The binder covers a largely hydrophobic surface of a bacterial acyl carrier protein, where a helix and the loops beside it present aromatic and aliphatic side chains bordered by acidic ones. It is an 89-residue minibinder that meets this surface with its third and fourth helices. All structures and outcomes here come from computational prediction, not measurement, and real binding may differ.

Target sequence: MSVRDTIHDVFKEVAAFQDVVLKNEIKDDSVLLETGLDSLGFAVLVVRLEERLGYDPFIVMESPVYPVTFKDFVDIYEQYELAEGQ

Starting binder: SMREVALKRVELIKSIMRKEFGEKYDGLLKKIEELINQVPDKFLFGADLKLLWLYNDLVADPPGFKKPEAKLKAVIERVEHIKEKAEQQ

Each mutant is built on and compared with the incumbent, the best design so far. Residues belong to the binder unless marked as the target's.

D57L+H81I replaces an aspartate that hydrogen-bonds to target S39, close to target D38, and a histidine that grazes target E50, D56 and I59. The pair is predicted to be very damaging, and no reliable complex emerges. Leucine cannot keep the serine bonds, a plausible cause, though H81I may contribute.

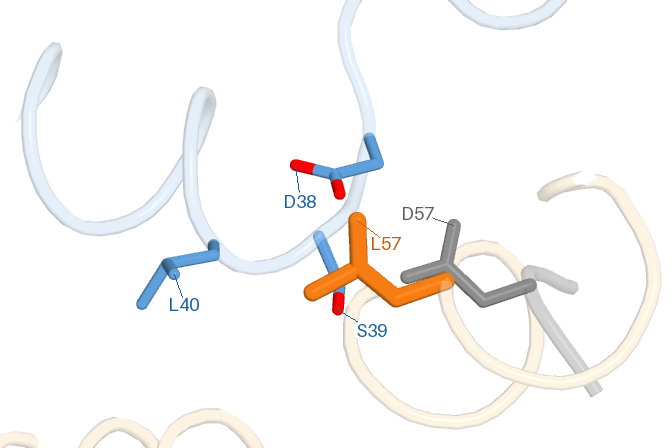
D57L on the earlier design's pose, with the old side chain gray, the new one orange, and target D38, S39 and L40 blue. These views use one predicted model apiece and draw its polar contacts as dashes; the discussion ignores those that don't recur across predictions.

W53F+D57E lengthens the same aspartate and shrinks the tryptophan lying against target S39, F42, V46 and F73. By the score, this mutant is inferior. E57 keeps the serine bonds, but F53 reaches only target L33 and F42, suggesting that the smaller ring fills this hydrophobic patch less well.

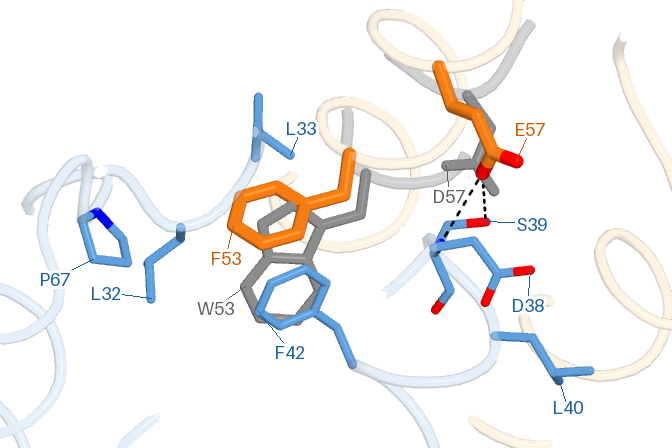
W53F+D57E beside target L33, D38, S39 and F42.

P63K changes a loop proline with no lasting target contact. The swap is predicted to be damaging. Lysine also stays clear of the target, while contacts shift elsewhere and W53 loses target S39. The rigid proline may help set the shape of the loop.

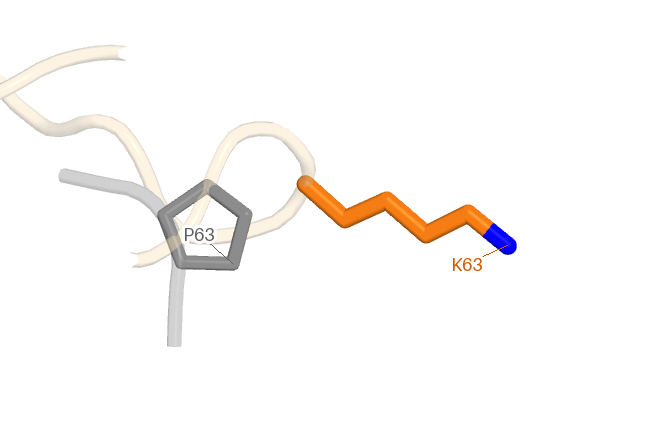
P63K, with the old binder laid onto the new pose and no target residue near enough to draw.

In L54K+D57E, a leucine that brushes target S39 changes along with the aspartate bonded to that serine. The result is far inferior by the score, with no dependable placement on the target. E57 keeps its bonds in the earlier mutant, so suspicion falls on putting a charge at 54, though that swap is not tested alone.

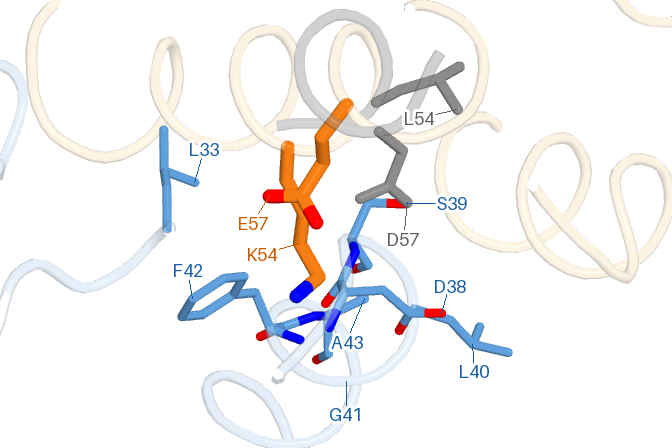
L54K+D57E on the earlier design's pose, near target D38, S39, L40 and A43.

M17F+E80K alters positions in helices 1 and 4, neither in steady contact with the target. It is predicted to be tolerated, leaving things about level, and is not carried forward. The new side chains also remain off the interface, which probably explains the indifference.

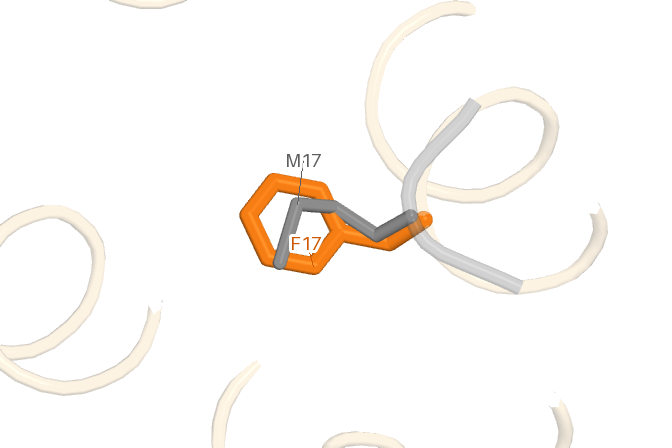
M17F, with no target residue near enough to draw.

F45M+D57E combines the longer acid at the serine-binding position with replacement of a ring resting on target M61, P64, V65 and Y66. The score makes it far inferior. Methionine stays on that loop but trades target V65 for S63. A flexible chain may support the loop less well than a flat ring, although D57E could share the blame.

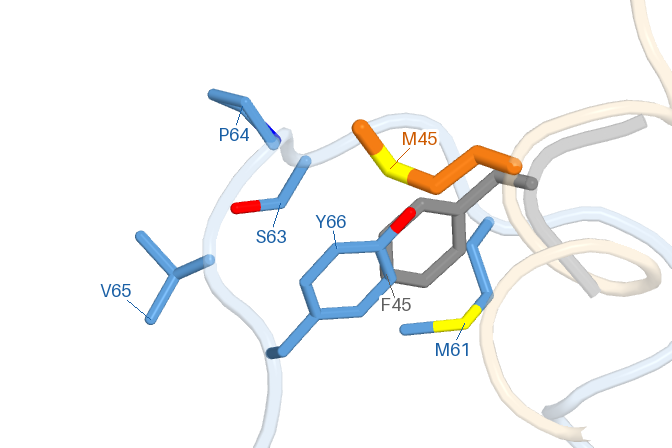
F45M against target M61, S63, P64, V65 and Y66.

F45E+R78K changes that ring again, together with the arginine that forms a salt bridge to target D56. These swaps are predicted to be severely damaging, and the binder's position becomes uncertain. Burying a carboxylate against a mostly nonpolar loop is likely costly, and lysine may not reproduce arginine's reach.

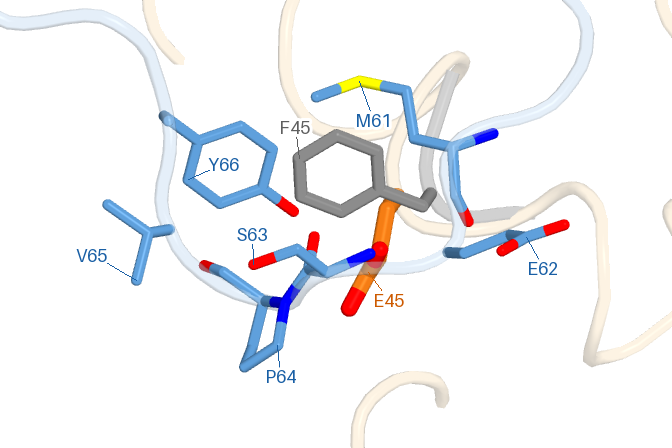
F45E with the target loop from M61 to Y66.

F45L+R78I puts aliphatic residues in place of the same loop contact and salt bridge. This mutant is inferior by the score. L45 lies along the loop and makes a backbone hydrogen bond to target Y66, while I78 touches target A43. These contacts apparently do not repay the loss of ring and charge.

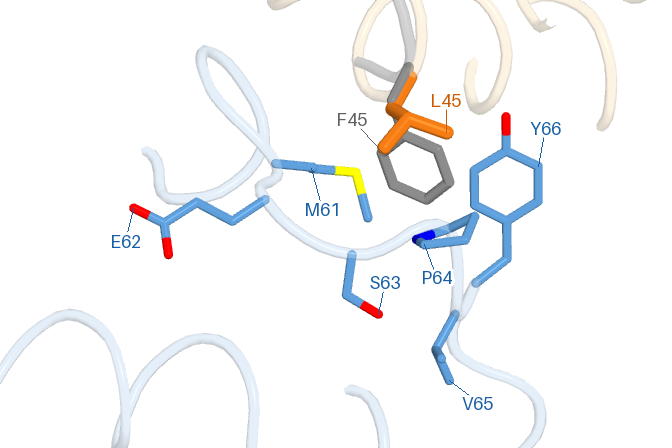
F45L beside target M61, P64, V65 and Y66.

F43Y+L52M changes a phenylalanine on target I59 and V60 and a leucine on target Y66. The pair is predicted to be advantageous and becomes the incumbent. Both new residues keep the old partners, so the contacts neither explain the gain nor show which swap supplies it.

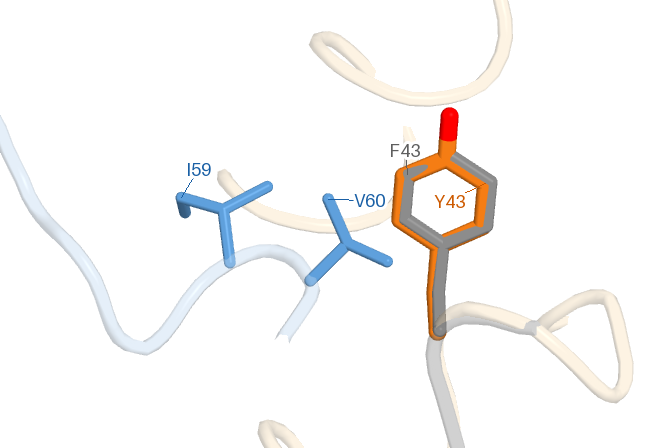
F43Y next to target I59 and V60.

G46V adds a side chain where glycine only skims target F58. It proves far inferior by the score, and the model cannot settle on a complex. Valine branches close to the backbone, which may crowd this spot or strain helix 3.

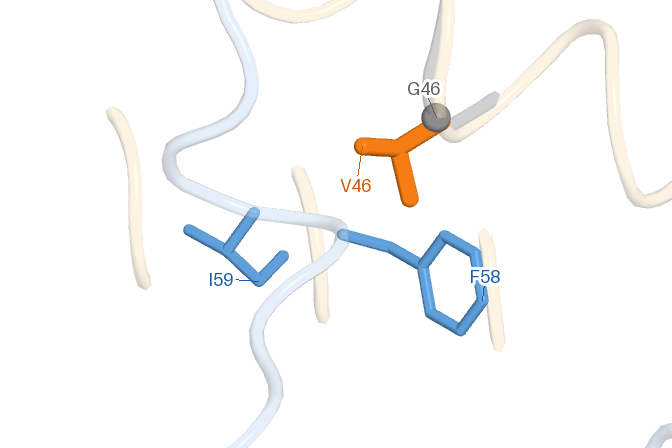
G46V near target F58 and I59.

K42I+N56W alters opposite ends of the contact face of helix 3, where lysine meets target V60 and asparagine meets target L33. The combination is predicted to be strongly damaging. I42 scarcely reaches target I59 and V60, and W56 finds no new partner, so the added hydrophobic surface seems to go unused.

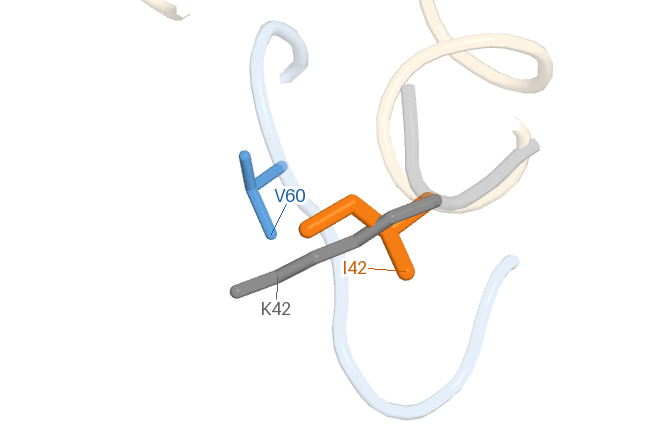
K42I beside target V60.

D48F replaces the aspartate that hydrogen-bonds to target Y66. By the score it is far inferior. Phenylalanine makes no steady target contact, so a polar bond appears to be given up with no ring stacking in return.

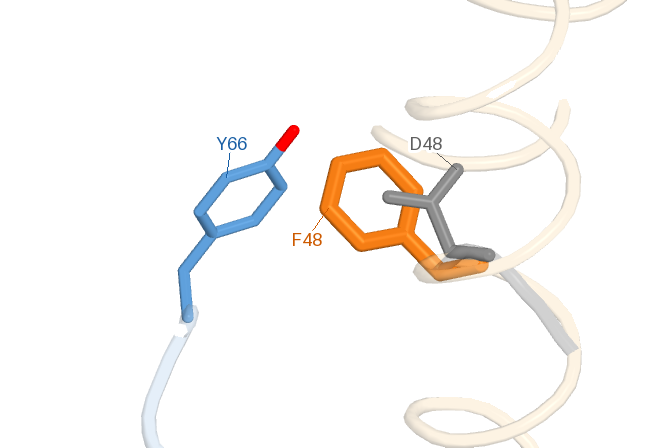
D48F with target Y66.

K31R+G46E changes a helix 2 lysine away from the interface and the glycine beside target F58. The mutant is superior by the score, and both swaps are kept. E46 rests against target F58 despite the like charge of target D56 nearby, and R78 gains a salt bridge to target E50. Since R31 makes no steady contact, E46 is the likelier contributor.

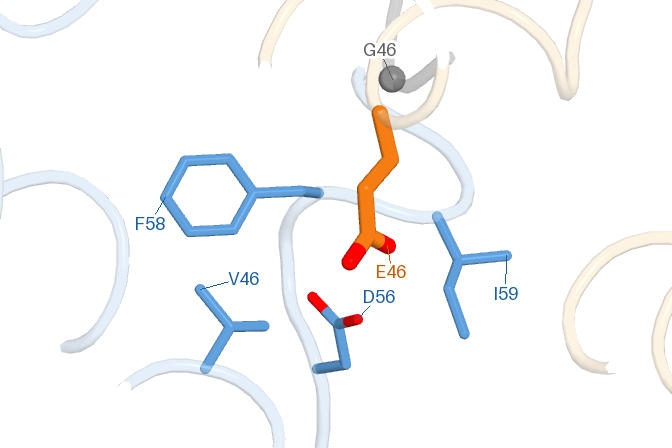
G46E among target V46, D56, F58 and I59.

E46Q removes the charge from that new contact with target F58 while keeping its shape. The swap is predicted to be highly damaging. Glutamine still touches target F58, but D48, K50 and K71 lose packing contacts. The charge evidently matters, perhaps by positioning the binder's nearby basic side chains, an idea the target contacts cannot confirm.

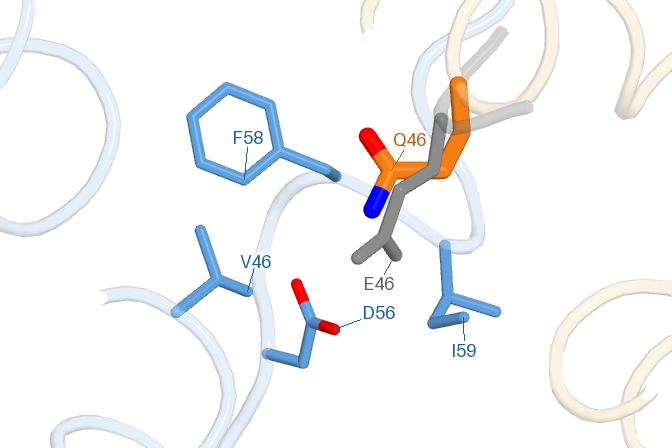
E46Q among target V46, D56, F58 and I59.

F45M+D48E changes two neighbors of target Y66, the ring on its loop and the aspartate bonded to it. This mutant comes out far inferior by the score and has no trustworthy docked arrangement. Losing the ring while lengthening the acid may loosen the hold on that loop.

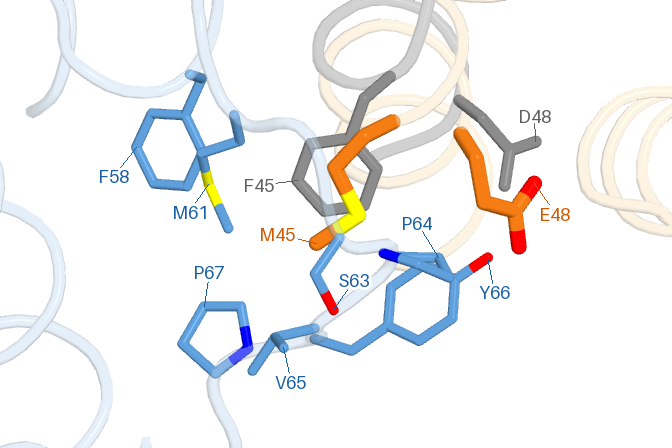
F45M+D48E by target F58, M61, P64, Y66 and P67.

E46K+R78M reverses the charge next to target F58 and replaces the arginine bridging target E50 and D56. Together they are predicted to be very damaging, leaving the complex ill defined. Lysine might be expected to suit target D56, but any such benefit seems outweighed by losing the glutamate, the arginine or both.

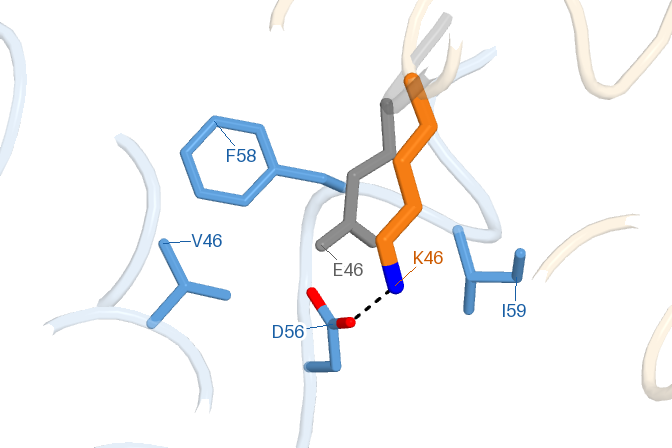
E46K near target V46, D56, F58 and I59.

K85E reverses a helix 4 charge that now pairs with target E50. The score rates it far inferior, and no convincing complex forms. Turning attraction into repulsion at the target's acidic edge is the likely reason.

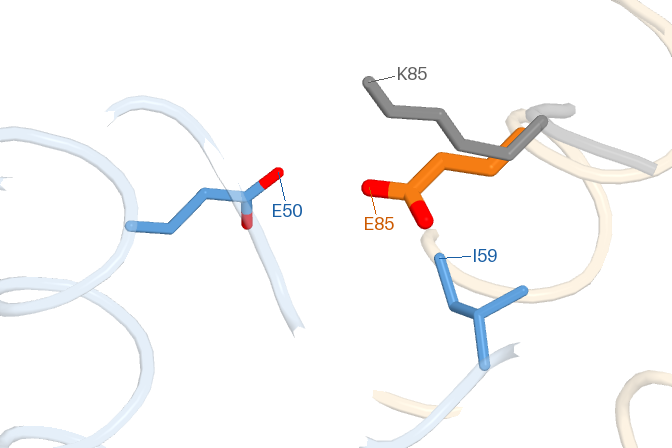
K85E beside target E50 and I59.

K50H exchanges a lysine that leans on target A43. It is predicted to be highly advantageous and joins the incumbent. Histidine touches both target A43 and V46, while R78 gains packing against target V47 and H81 against target E50. A compact, mostly neutral ring probably suits this nonpolar helix face better than a long cation, and may let helix 4 settle closer.

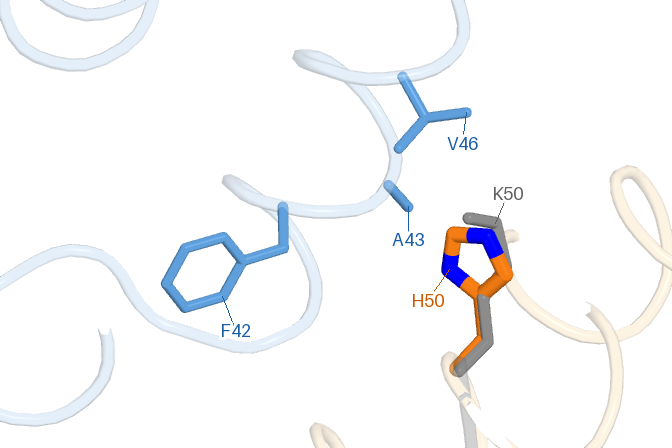
K50H against target F42, A43 and V46.

L49V+W53V shrinks the leucine on target F58 and the tryptophan on target S39, F42, V46 and F73. The mutant is far inferior by the score. V49 shifts to target F42, Y66 and P67, and V53 no longer reaches target V46 or F73. Two short, branched residues probably underfill the center of the interface.

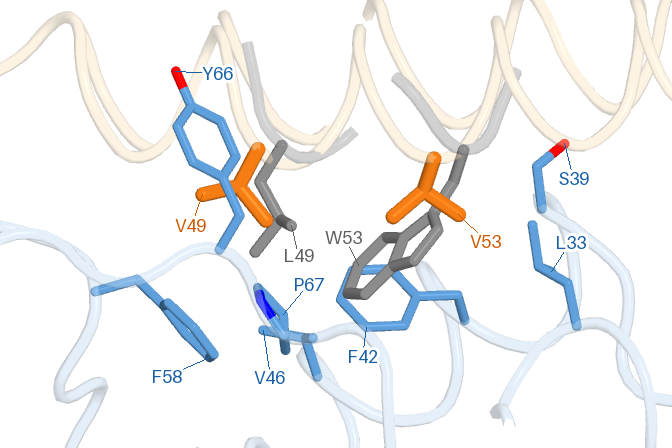
L49V+W53V with target L33, F42, V46, F58 and Y66.

The best design overall is F43Y+L52M+K31R+G46E+K50H, far superior to the start by the score and with a confidently predicted interface.

Final binder: SMREVALKRVELIKSIMRKEFGEKYDGLLKRIEELINQVPDKYLFEADLHLMWLYNDLVADPPGFKKPEAKLKAVIERVEHIKEKAEQQ

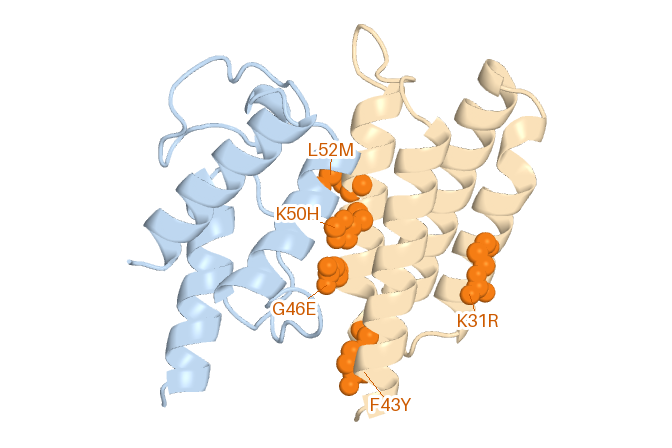
The final complex, with the target pale blue, the binder pale orange and the side chains that differ from the start as orange spheres.

The predictions favor a binder whose helix 3 lays large hydrophobic side chains across the target: F45 on the target's M61 to Y66 loop, L49 on target F58, and W53 on target F42, V46 and F73. Histidine is preferred to lysine at 50, facing target A43 and V46, and glutamate to glutamine or valine at 46. Y43 and M52 are favored as a pair. Around this core, the model prefers short acids that accept hydrogen bonds, D48 from target Y66 and D57 from target S39, although position 57 is only ever changed alongside others. On helix 4 it favors basic R78 and K85 facing the target's acidic edge at E50 and D56. The changes to avoid, by these predictions, are shrinking the central aromatics, replacing polar partners with hydrophobic bulk, removing the loop proline at 63, and placing an acid opposite target E50.